# Nanobody variants against ribosomal RNA small subunit methyltransferase G

The target was ribosomal RNA small subunit methyltransferase G from Betaproteobacteria.

Target sequence: MGLQLSPQALEQLGLLLQLLAKWNRVHNLTSLAESRWVSHHLLDSLSIVSILPDGRLIDVGSGGGFPGLPVAIAEPNREIVLLDSSHKKTAFLRQAVAELGLANVAVETARSESYRPEAAFDVVVSRAFSDLKSFLTLAGHLCREGGTLLAMKGAMPRGELDELPPGAVRQTVQLEVPMIDAQRHAVFLNPPAARIG

Starting nanobody, numbered sequentially along the chain: QVQLVESGGALVQPGGSLRLSCAASGFKHRAIFMWWYRQAPGKEREWVAGINLQNGNVKYEDSVKGRFTISRDDARNTVYLQMNSLKPEDTAVYYCAKGGSHLYSSSYAWWGQGTQVTVSS

Here is the predicted structure of the unmutated complex.
């Protein structure tokens, strides 16, 4: 993937997986087997770093912190908010941010549709959001005018794309994720216009 | 009514110390991130240090690491920058900022008016 990570970033990624293992034993933060965490959590998350637009980023439905925490570790000068409605998940995220020493990451406990930040975000990302229409409907207000919503998907989501209003889809990008045998895609969406009738 | 007000800038000799303050008022929500920037005459504004007010984590630009310390007083909505072992190259107008990811998102940043720090004999 061509990404260069500092020794500190590599150390932080390792610690993140250790923290996830410790907490997952009690709180079920991810159903994915530990043998798949490097490929399907870390490398999958890092695959979008080179294609992310500049600016403030929010990770909606962050769960165990993916993709938000690997992105924050790879880009320590980007402001990132991890958003999840589950208190158990955000408790883990707050602990992880503190232990990793991340100055650029905040954690918020709220439903996406109810969250009202003081300023909208340049990039709204989600990996586990249910479908593209719901993502746009429930999180679109978090994206500033002219910003980007980015959905991380497996196979090309043709049916979901067909349900979106005209002009909502900007592009789709096939991702190359080491150690993952399946197709991975990023879908770039335009935020809803303020006055779509 | 929303304001960030820097104070504490002064003329100081090389090797001296100053403590800058950034007081925030009028914000609907407490700041999550507070950043210090500086701008020397004829140069672009550069990032110096930052604090995550949610958990206390701090980060420093390499040239100031070990000399500058950022701290907070949540009751007063104030962030401080303690500057020790000052050098002539630290001469600049120092700004605090709330929000904003970096230069490309400056429309979301709140900036103070700046406070002048001059380090000379």

Every structure and every judgment of binding here came from prediction, and none from measurement.

## 1. I32Y

With I32Y in CDR1, predicted affinity rose sharply over the starting design. The isoleucine had rested against A106 on a target strand. Tyrosine kept that contact, extended to target V81 and E108, and hydrogen-bonded to target E108 and Y115. A ring with a polar tip appeared to suit a site where nonpolar surface lay beside hydrogen-bonding partners. This mutant became the parent sequence, the basis for the next edit and comparison.

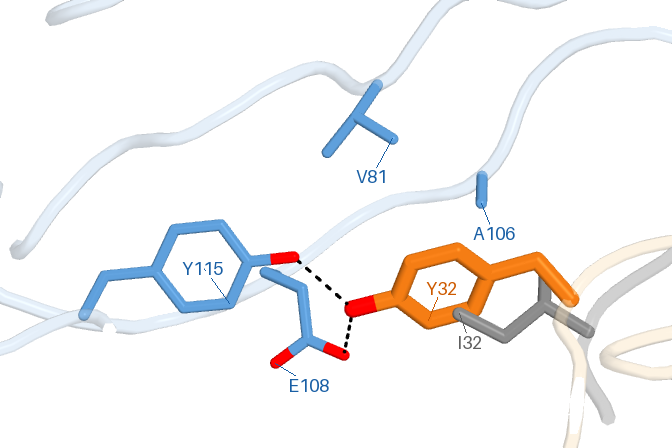
I32Y with target V81, A106, E108 and Y115; close-ups show the old side chain in gray, the new one in orange and target residues in blue. In every panel, a dashed line is a polar contact in that particular model; the discussion ignores those that don't recur across predictions.

## 2. Y108K

The CDR3 edit Y108K was favored by the calculation. Tyrosine had lain against target A119 and A120, whereas lysine met only A119. Elsewhere, binder S107 gained contact with target R56, and binder W110 with target E118. The benefit may therefore have come from the way the surrounding loop settled. Y108K joined I32Y in the parent sequence.

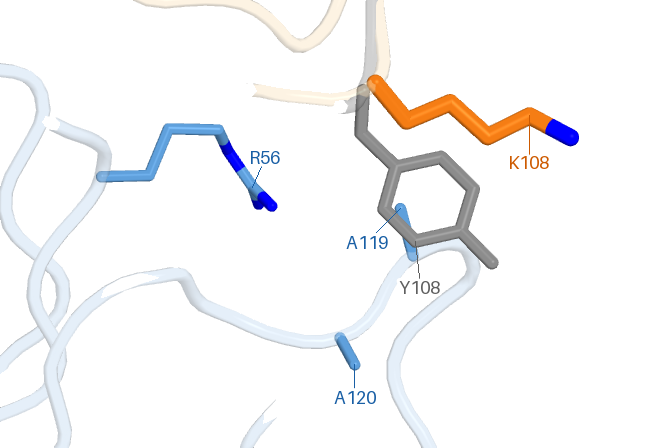
Y108K with target R56, A119 and A120.

## 3. G100F

G100F, in CDR3, ranked far lower than the parent sequence and was dropped. The glycine had only grazed target R56 and E79, and the mutant could not be placed reliably on the target. There may have been no room for a phenyl ring, or the loop may have needed the backbone freedom of glycine.

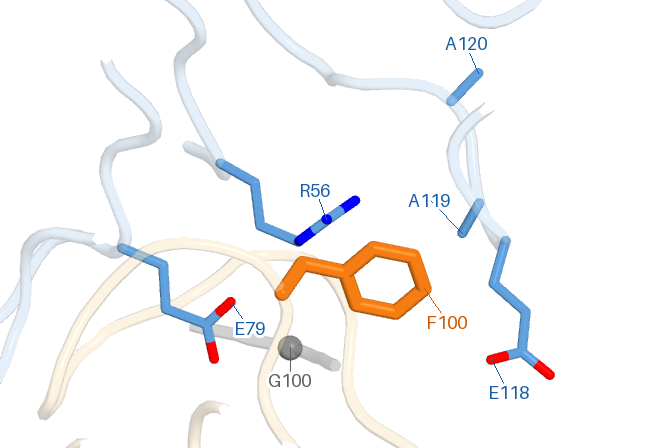
G100F laid onto the parent's pose, with target R56, E79, E118, A119 and A120.

## 4. K28T/Y32P/V58T

Combining K28T/Y32P/V58T across CDR1 and CDR2 brought a large predicted loss. Proline at binder position 32 retained only the contact with target A106, giving up V81, E108 and Y115. At position 28 the backbone hydrogen bond to target E118 disappeared, while position 58 stayed at the fringe of target A103. Binder Q54 gained a hydrogen bond to target E108, but binder K108 left target A119. Removal of the tyrosine was a plausible cause, although the edits were not separated here. None was kept.

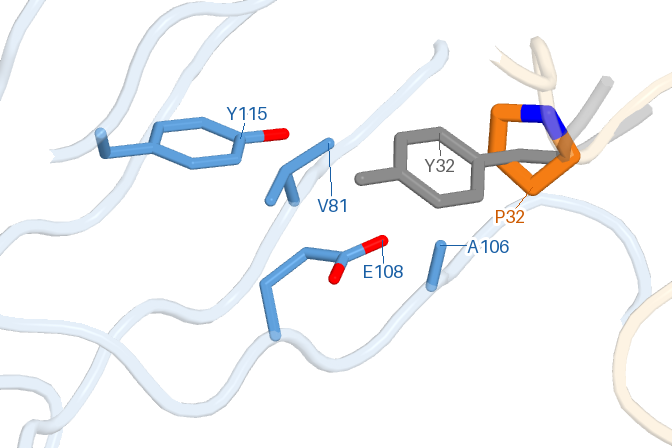
Y32P with target V81, A106, E108 and Y115.

## 5. N57H

Predicted affinity fell with N57H in CDR2, so the parent sequence stood. Asparagine had hydrogen-bonded to the backbone of target V97, A98 and L102, where a helix gave way to a loop. Histidine still lay along target G101, L102 and A103 and also leaned on A98, but kept only the A98 hydrogen bond. Binder S107 lost its contact with target R56. The rigid ring probably matched this stretch of backbone less well than the amide.

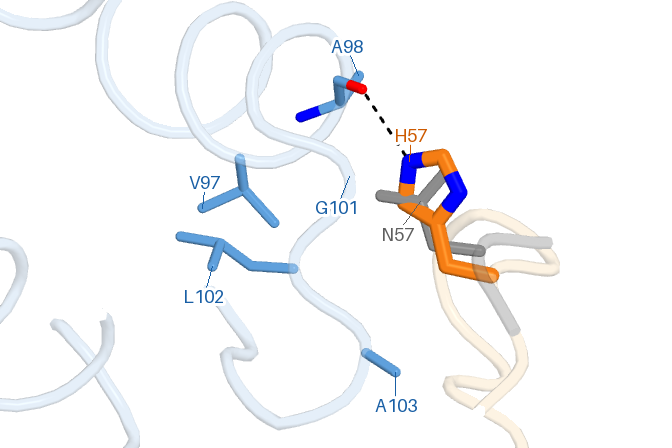
N57H with target V97, A98, G101, L102 and A103.

## 6. N52F

The calculation strongly disfavored N52F in CDR2, and the edit was discarded. The asparagine had sat against target A103 and hydrogen-bonded to the backbone of L102 and V105. No dependable arrangement of the complex emerged for the mutant. Phenylalanine was larger and lacked the amide, so it likely crowded the site while leaving those backbone groups without a partner.

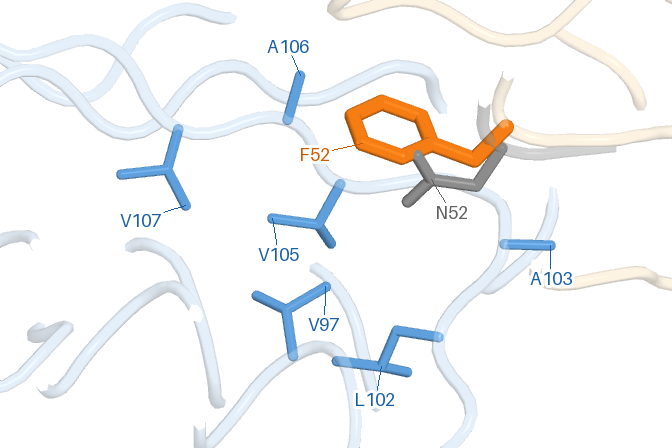
N52F laid onto the parent's pose, with target V97, L102, A103, V105, A106 and V107.

## 7. K59W

After the CDR2 edit K59W, the modelled interface deteriorated severely. Lysine had donated a hydrogen bond to N77 in a target loop. With tryptophan the binder's placement became uncertain, so no new contacts could be assigned. A slender, flexible polar chain may have fitted where a broad indole could not. The parent sequence kept K59.

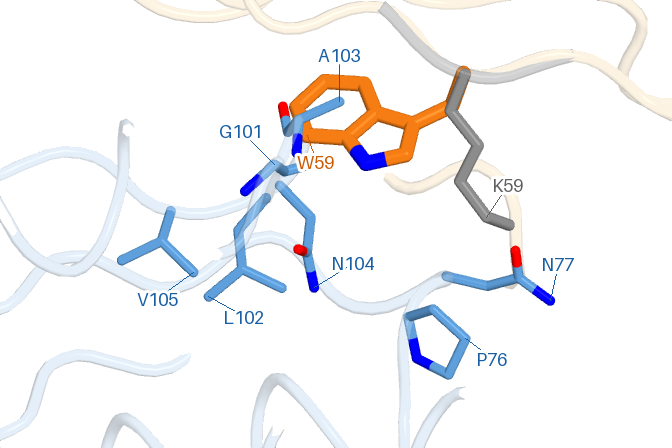
K59W laid onto the parent's pose, with target P76, N77, G101, L102, A103, N104 and V105.

## 8. Q54D

Q54D in CDR2 caused a large predicted loss and was not retained. Glutamine had contacted target A106 and hydrogen-bonded to the backbone of V107, but aspartate hardly reached either. It was probably too short, and its carboxylate could not donate a hydrogen bond as the amide could. A new salt bridge between binder R30 and target E108 did not compensate.

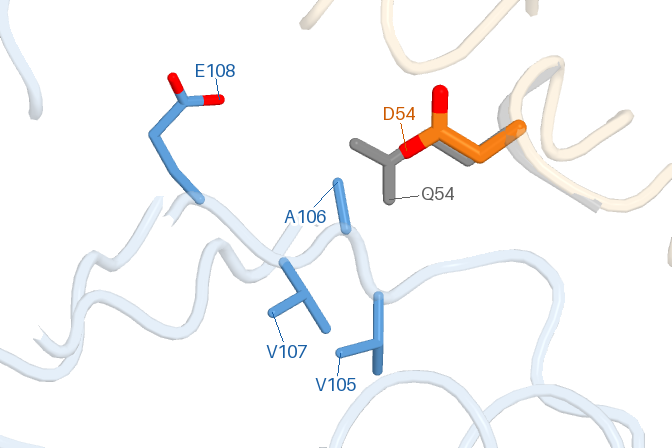
Q54D with target V105, A106, V107 and E108.

## 9. H102G

The CDR3 mutant H102G ranked about level with the parent sequence, which stayed in place. Histidine had touched and hydrogen-bonded to target N77, whereas glycine made no lasting contact. Binder Y104 came to rest against N77 instead, possibly offsetting the loss, and binder S107 parted from target R56. The histidine's hydrogen bond thus seemed dispensable.

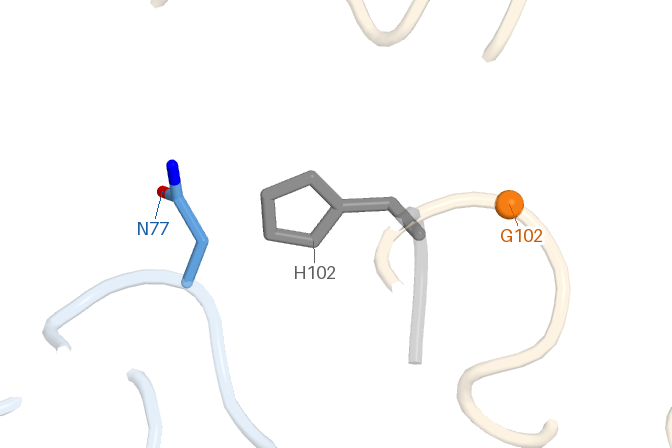
H102G with target N77.

## 10. F27M

F27M in CDR1 left predicted affinity essentially unchanged and was not carried forward. Phenylalanine had pressed against target E118, while methionine only brushed it, and binder H29 also ceased to lean on that glutamate. These particular contacts apparently contributed little in this background.

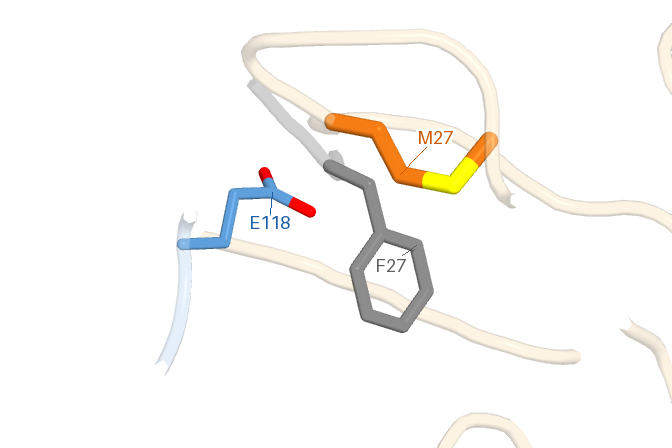
F27M with target E118.

## 11. Y32L

Y32L ranked lower than the parent sequence. Like the starting isoleucine, leucine at this CDR1 position reached only target A106. The contact with target V81 and the hydrogen bonds to E108 and Y115 were gone, as was the contact of binder S107 with target R56. Hydrophobic character alone did not seem to replace the reach and hydroxyl of tyrosine, which was retained.

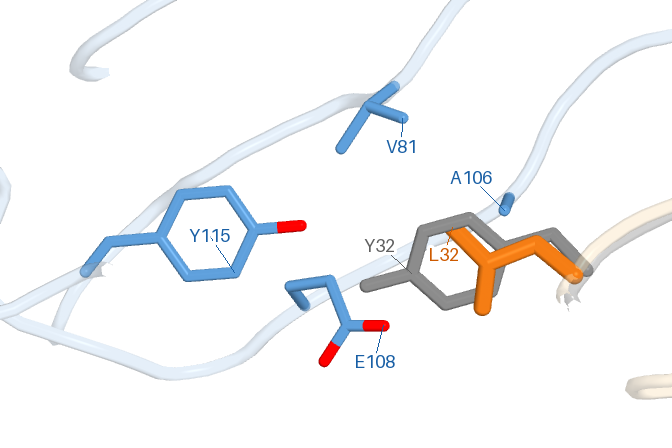
Y32L with target V81, A106, E108 and Y115.

## 12. Y32W/K59Y/K98N

With Y32W/K59Y/K98N, one edit in each CDR, predicted affinity fell steeply. In the parent sequence, binder Y32 had hydrogen-bonded to target E108 and Y115, binder K59 had bonded to target N77, and binder K98 had formed a salt bridge with target E118. The mutant replaced all these side chains and yielded no trustworthy model of the complex. The loss could not be assigned to any single edit, and all were dropped.

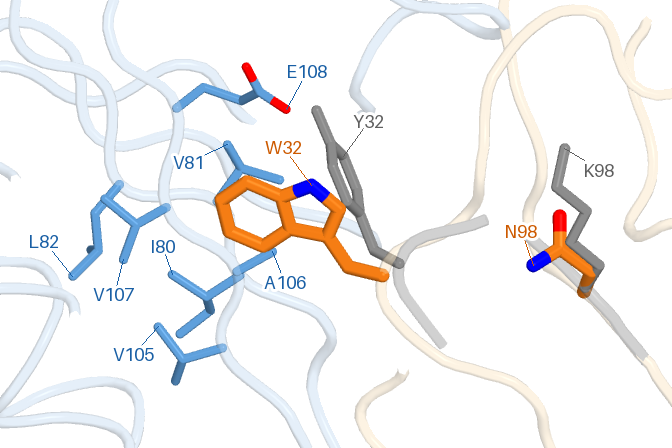
Y32W and K98N laid onto the parent's pose, with target I80, V81, L82, V105, A106, V107 and E108.

## 13. S106G

The calculation was indifferent to S106G in CDR3. Serine had only skimmed target D122 and R144, and glycine had no persistent partner, so there was probably little to lose. The contact between binder S107 and target R56 vanished again, as it had in both neutral and disfavored mutants, making it a poor guide to the outcome. The parent sequence was unchanged.

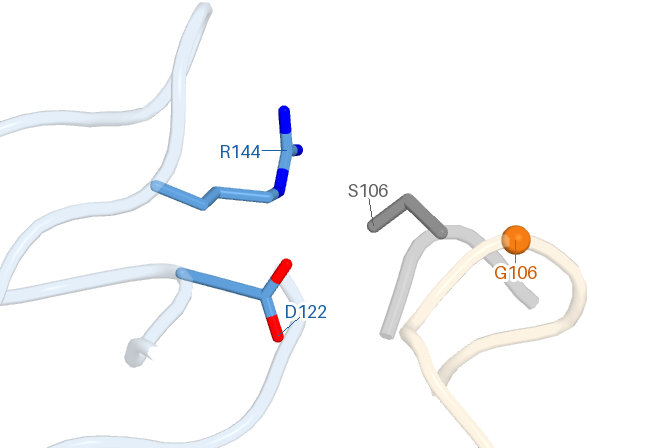
S106G with target D122 and R144.

## 14. A31T/N57L/S101M

With A31T/N57L/S101M, again one edit in each CDR, the modelled interface improved. Threonine 31 reached target E118, where alanine had made no stable contact, and methionine 101 settled against target N77, which serine had scarcely met. Leucine 57 gave up the asparagine's hydrogen bonds to the target backbone but covered V97, G101, L102 and A103.

Elsewhere, binder H29 gained contact with target R116 and P117, and binder N52 shifted a hydrogen bond from the backbone of target L102 to that of A103. Binder F33 lost target A103, and binder S107 lost target R56. Added packing may have outweighed the lost hydrogen bonds, but no edit was tested alone. All three entered the parent sequence.

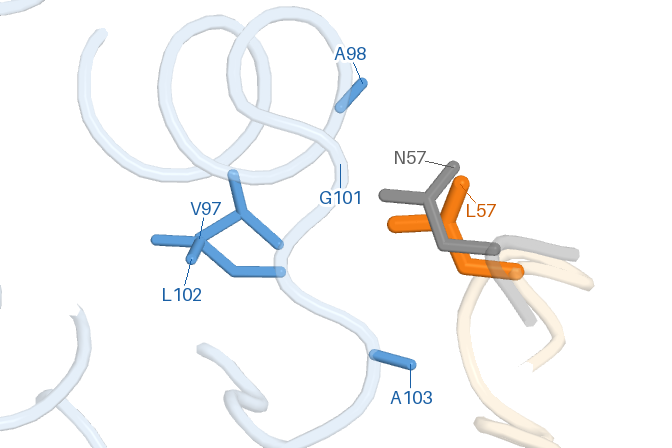
N57L with target V97, A98, G101, L102 and A103.

## 15. K28T

On its own, the CDR1 edit K28T was disfavored relative to the new parent sequence. Threonine preserved the backbone hydrogen bond to target E118 and added one from its side chain. However, binder H29 lost both its packing and its hydrogen bond with target R116, and binder T31 left target E118. The local addition seemed to come at the expense of neighboring loop contacts, and K28 was kept.

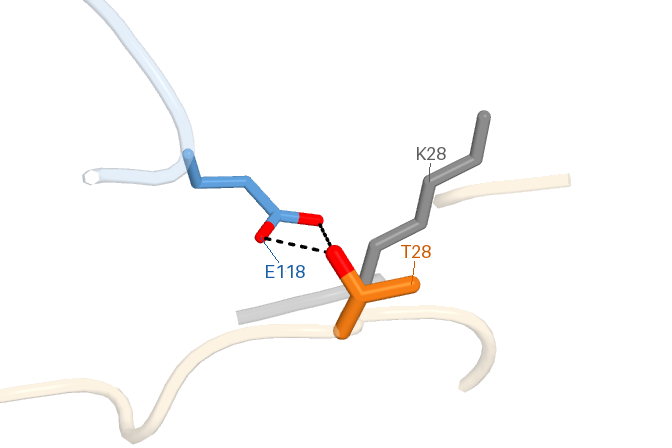
K28T with target E118.

## 16. W110N

W110N, at the end of CDR3, ranked far lower and was rejected. Tryptophan had lain across target E118 and A119, while asparagine held no consistent contact. Binder K28 also lost its backbone hydrogen bond to target E118, and binder H29 detached from target R116. A salt bridge from binder K98 to target E118 formed but did not make up the difference. The indole may have both covered this target loop and helped position CDR1 against it.

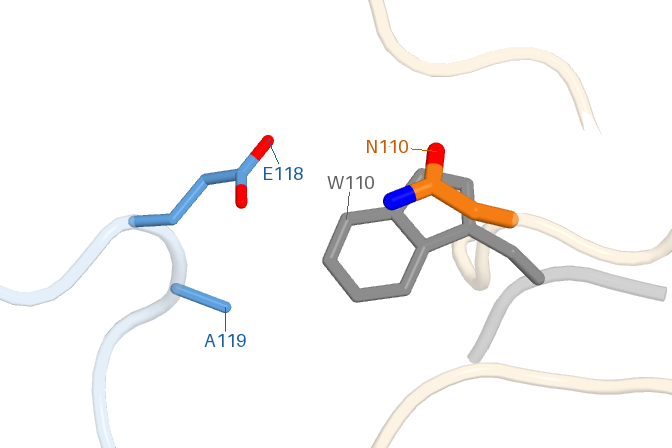
W110N with target E118 and A119.

## The highest-ranked design

The best design carried A31T/I32Y/N57L/S101M/Y108K. It ranked far higher than the start, and its interface was predicted with confidence.

Final sequence: QVQLVESGGALVQPGGSLRLSCAASGFKHRTYFMWWYRQAPGKEREWVAGINLQNGLVKYEDSVKGRFTISRDDARNTVYLQMNSLKPEDTAVYYCAKGGMHLYSSSKAWWGQGTQVTVSS

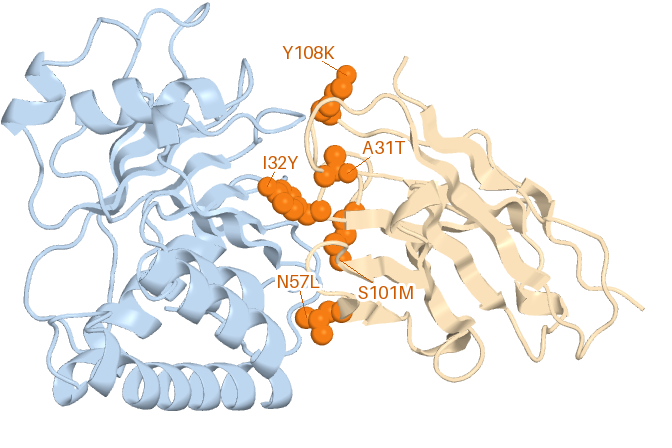
The whole final complex, with the target in pale blue, the binder in pale orange and side chains that differ from the start as orange spheres.

## What the predictions favored

Along the target's strands, the predictions favored side chains that combined close packing with hydrogen bonding. The clearest case was tyrosine at binder position 32, which spanned target V81, A106, E108 and Y115 and outranked isoleucine and leucine. Nearby, the target backbone was best served by a compact amide at binder position 52 and a longer one at 54. Binder F33 and W35 also met the target around E79, but were never varied.

At the target loop from R116 to A119, the preferred binder had a large aromatic side chain at 110 and lysines at 28 and 108. Lysine was also preferred at binder position 59, facing target P76 and N77. Binder T31, L57 and M101 were supported only as a set, whereas positions 27, 102 and 106 tolerated the edits tried.

The predictions argued against bulky aromatics at binder positions 52, 59 and 100, a short acid at 54, histidine at 57, threonine at 28 and a small polar residue at 110. An added hydrogen bond or salt bridge was not enough when surrounding contacts were lost.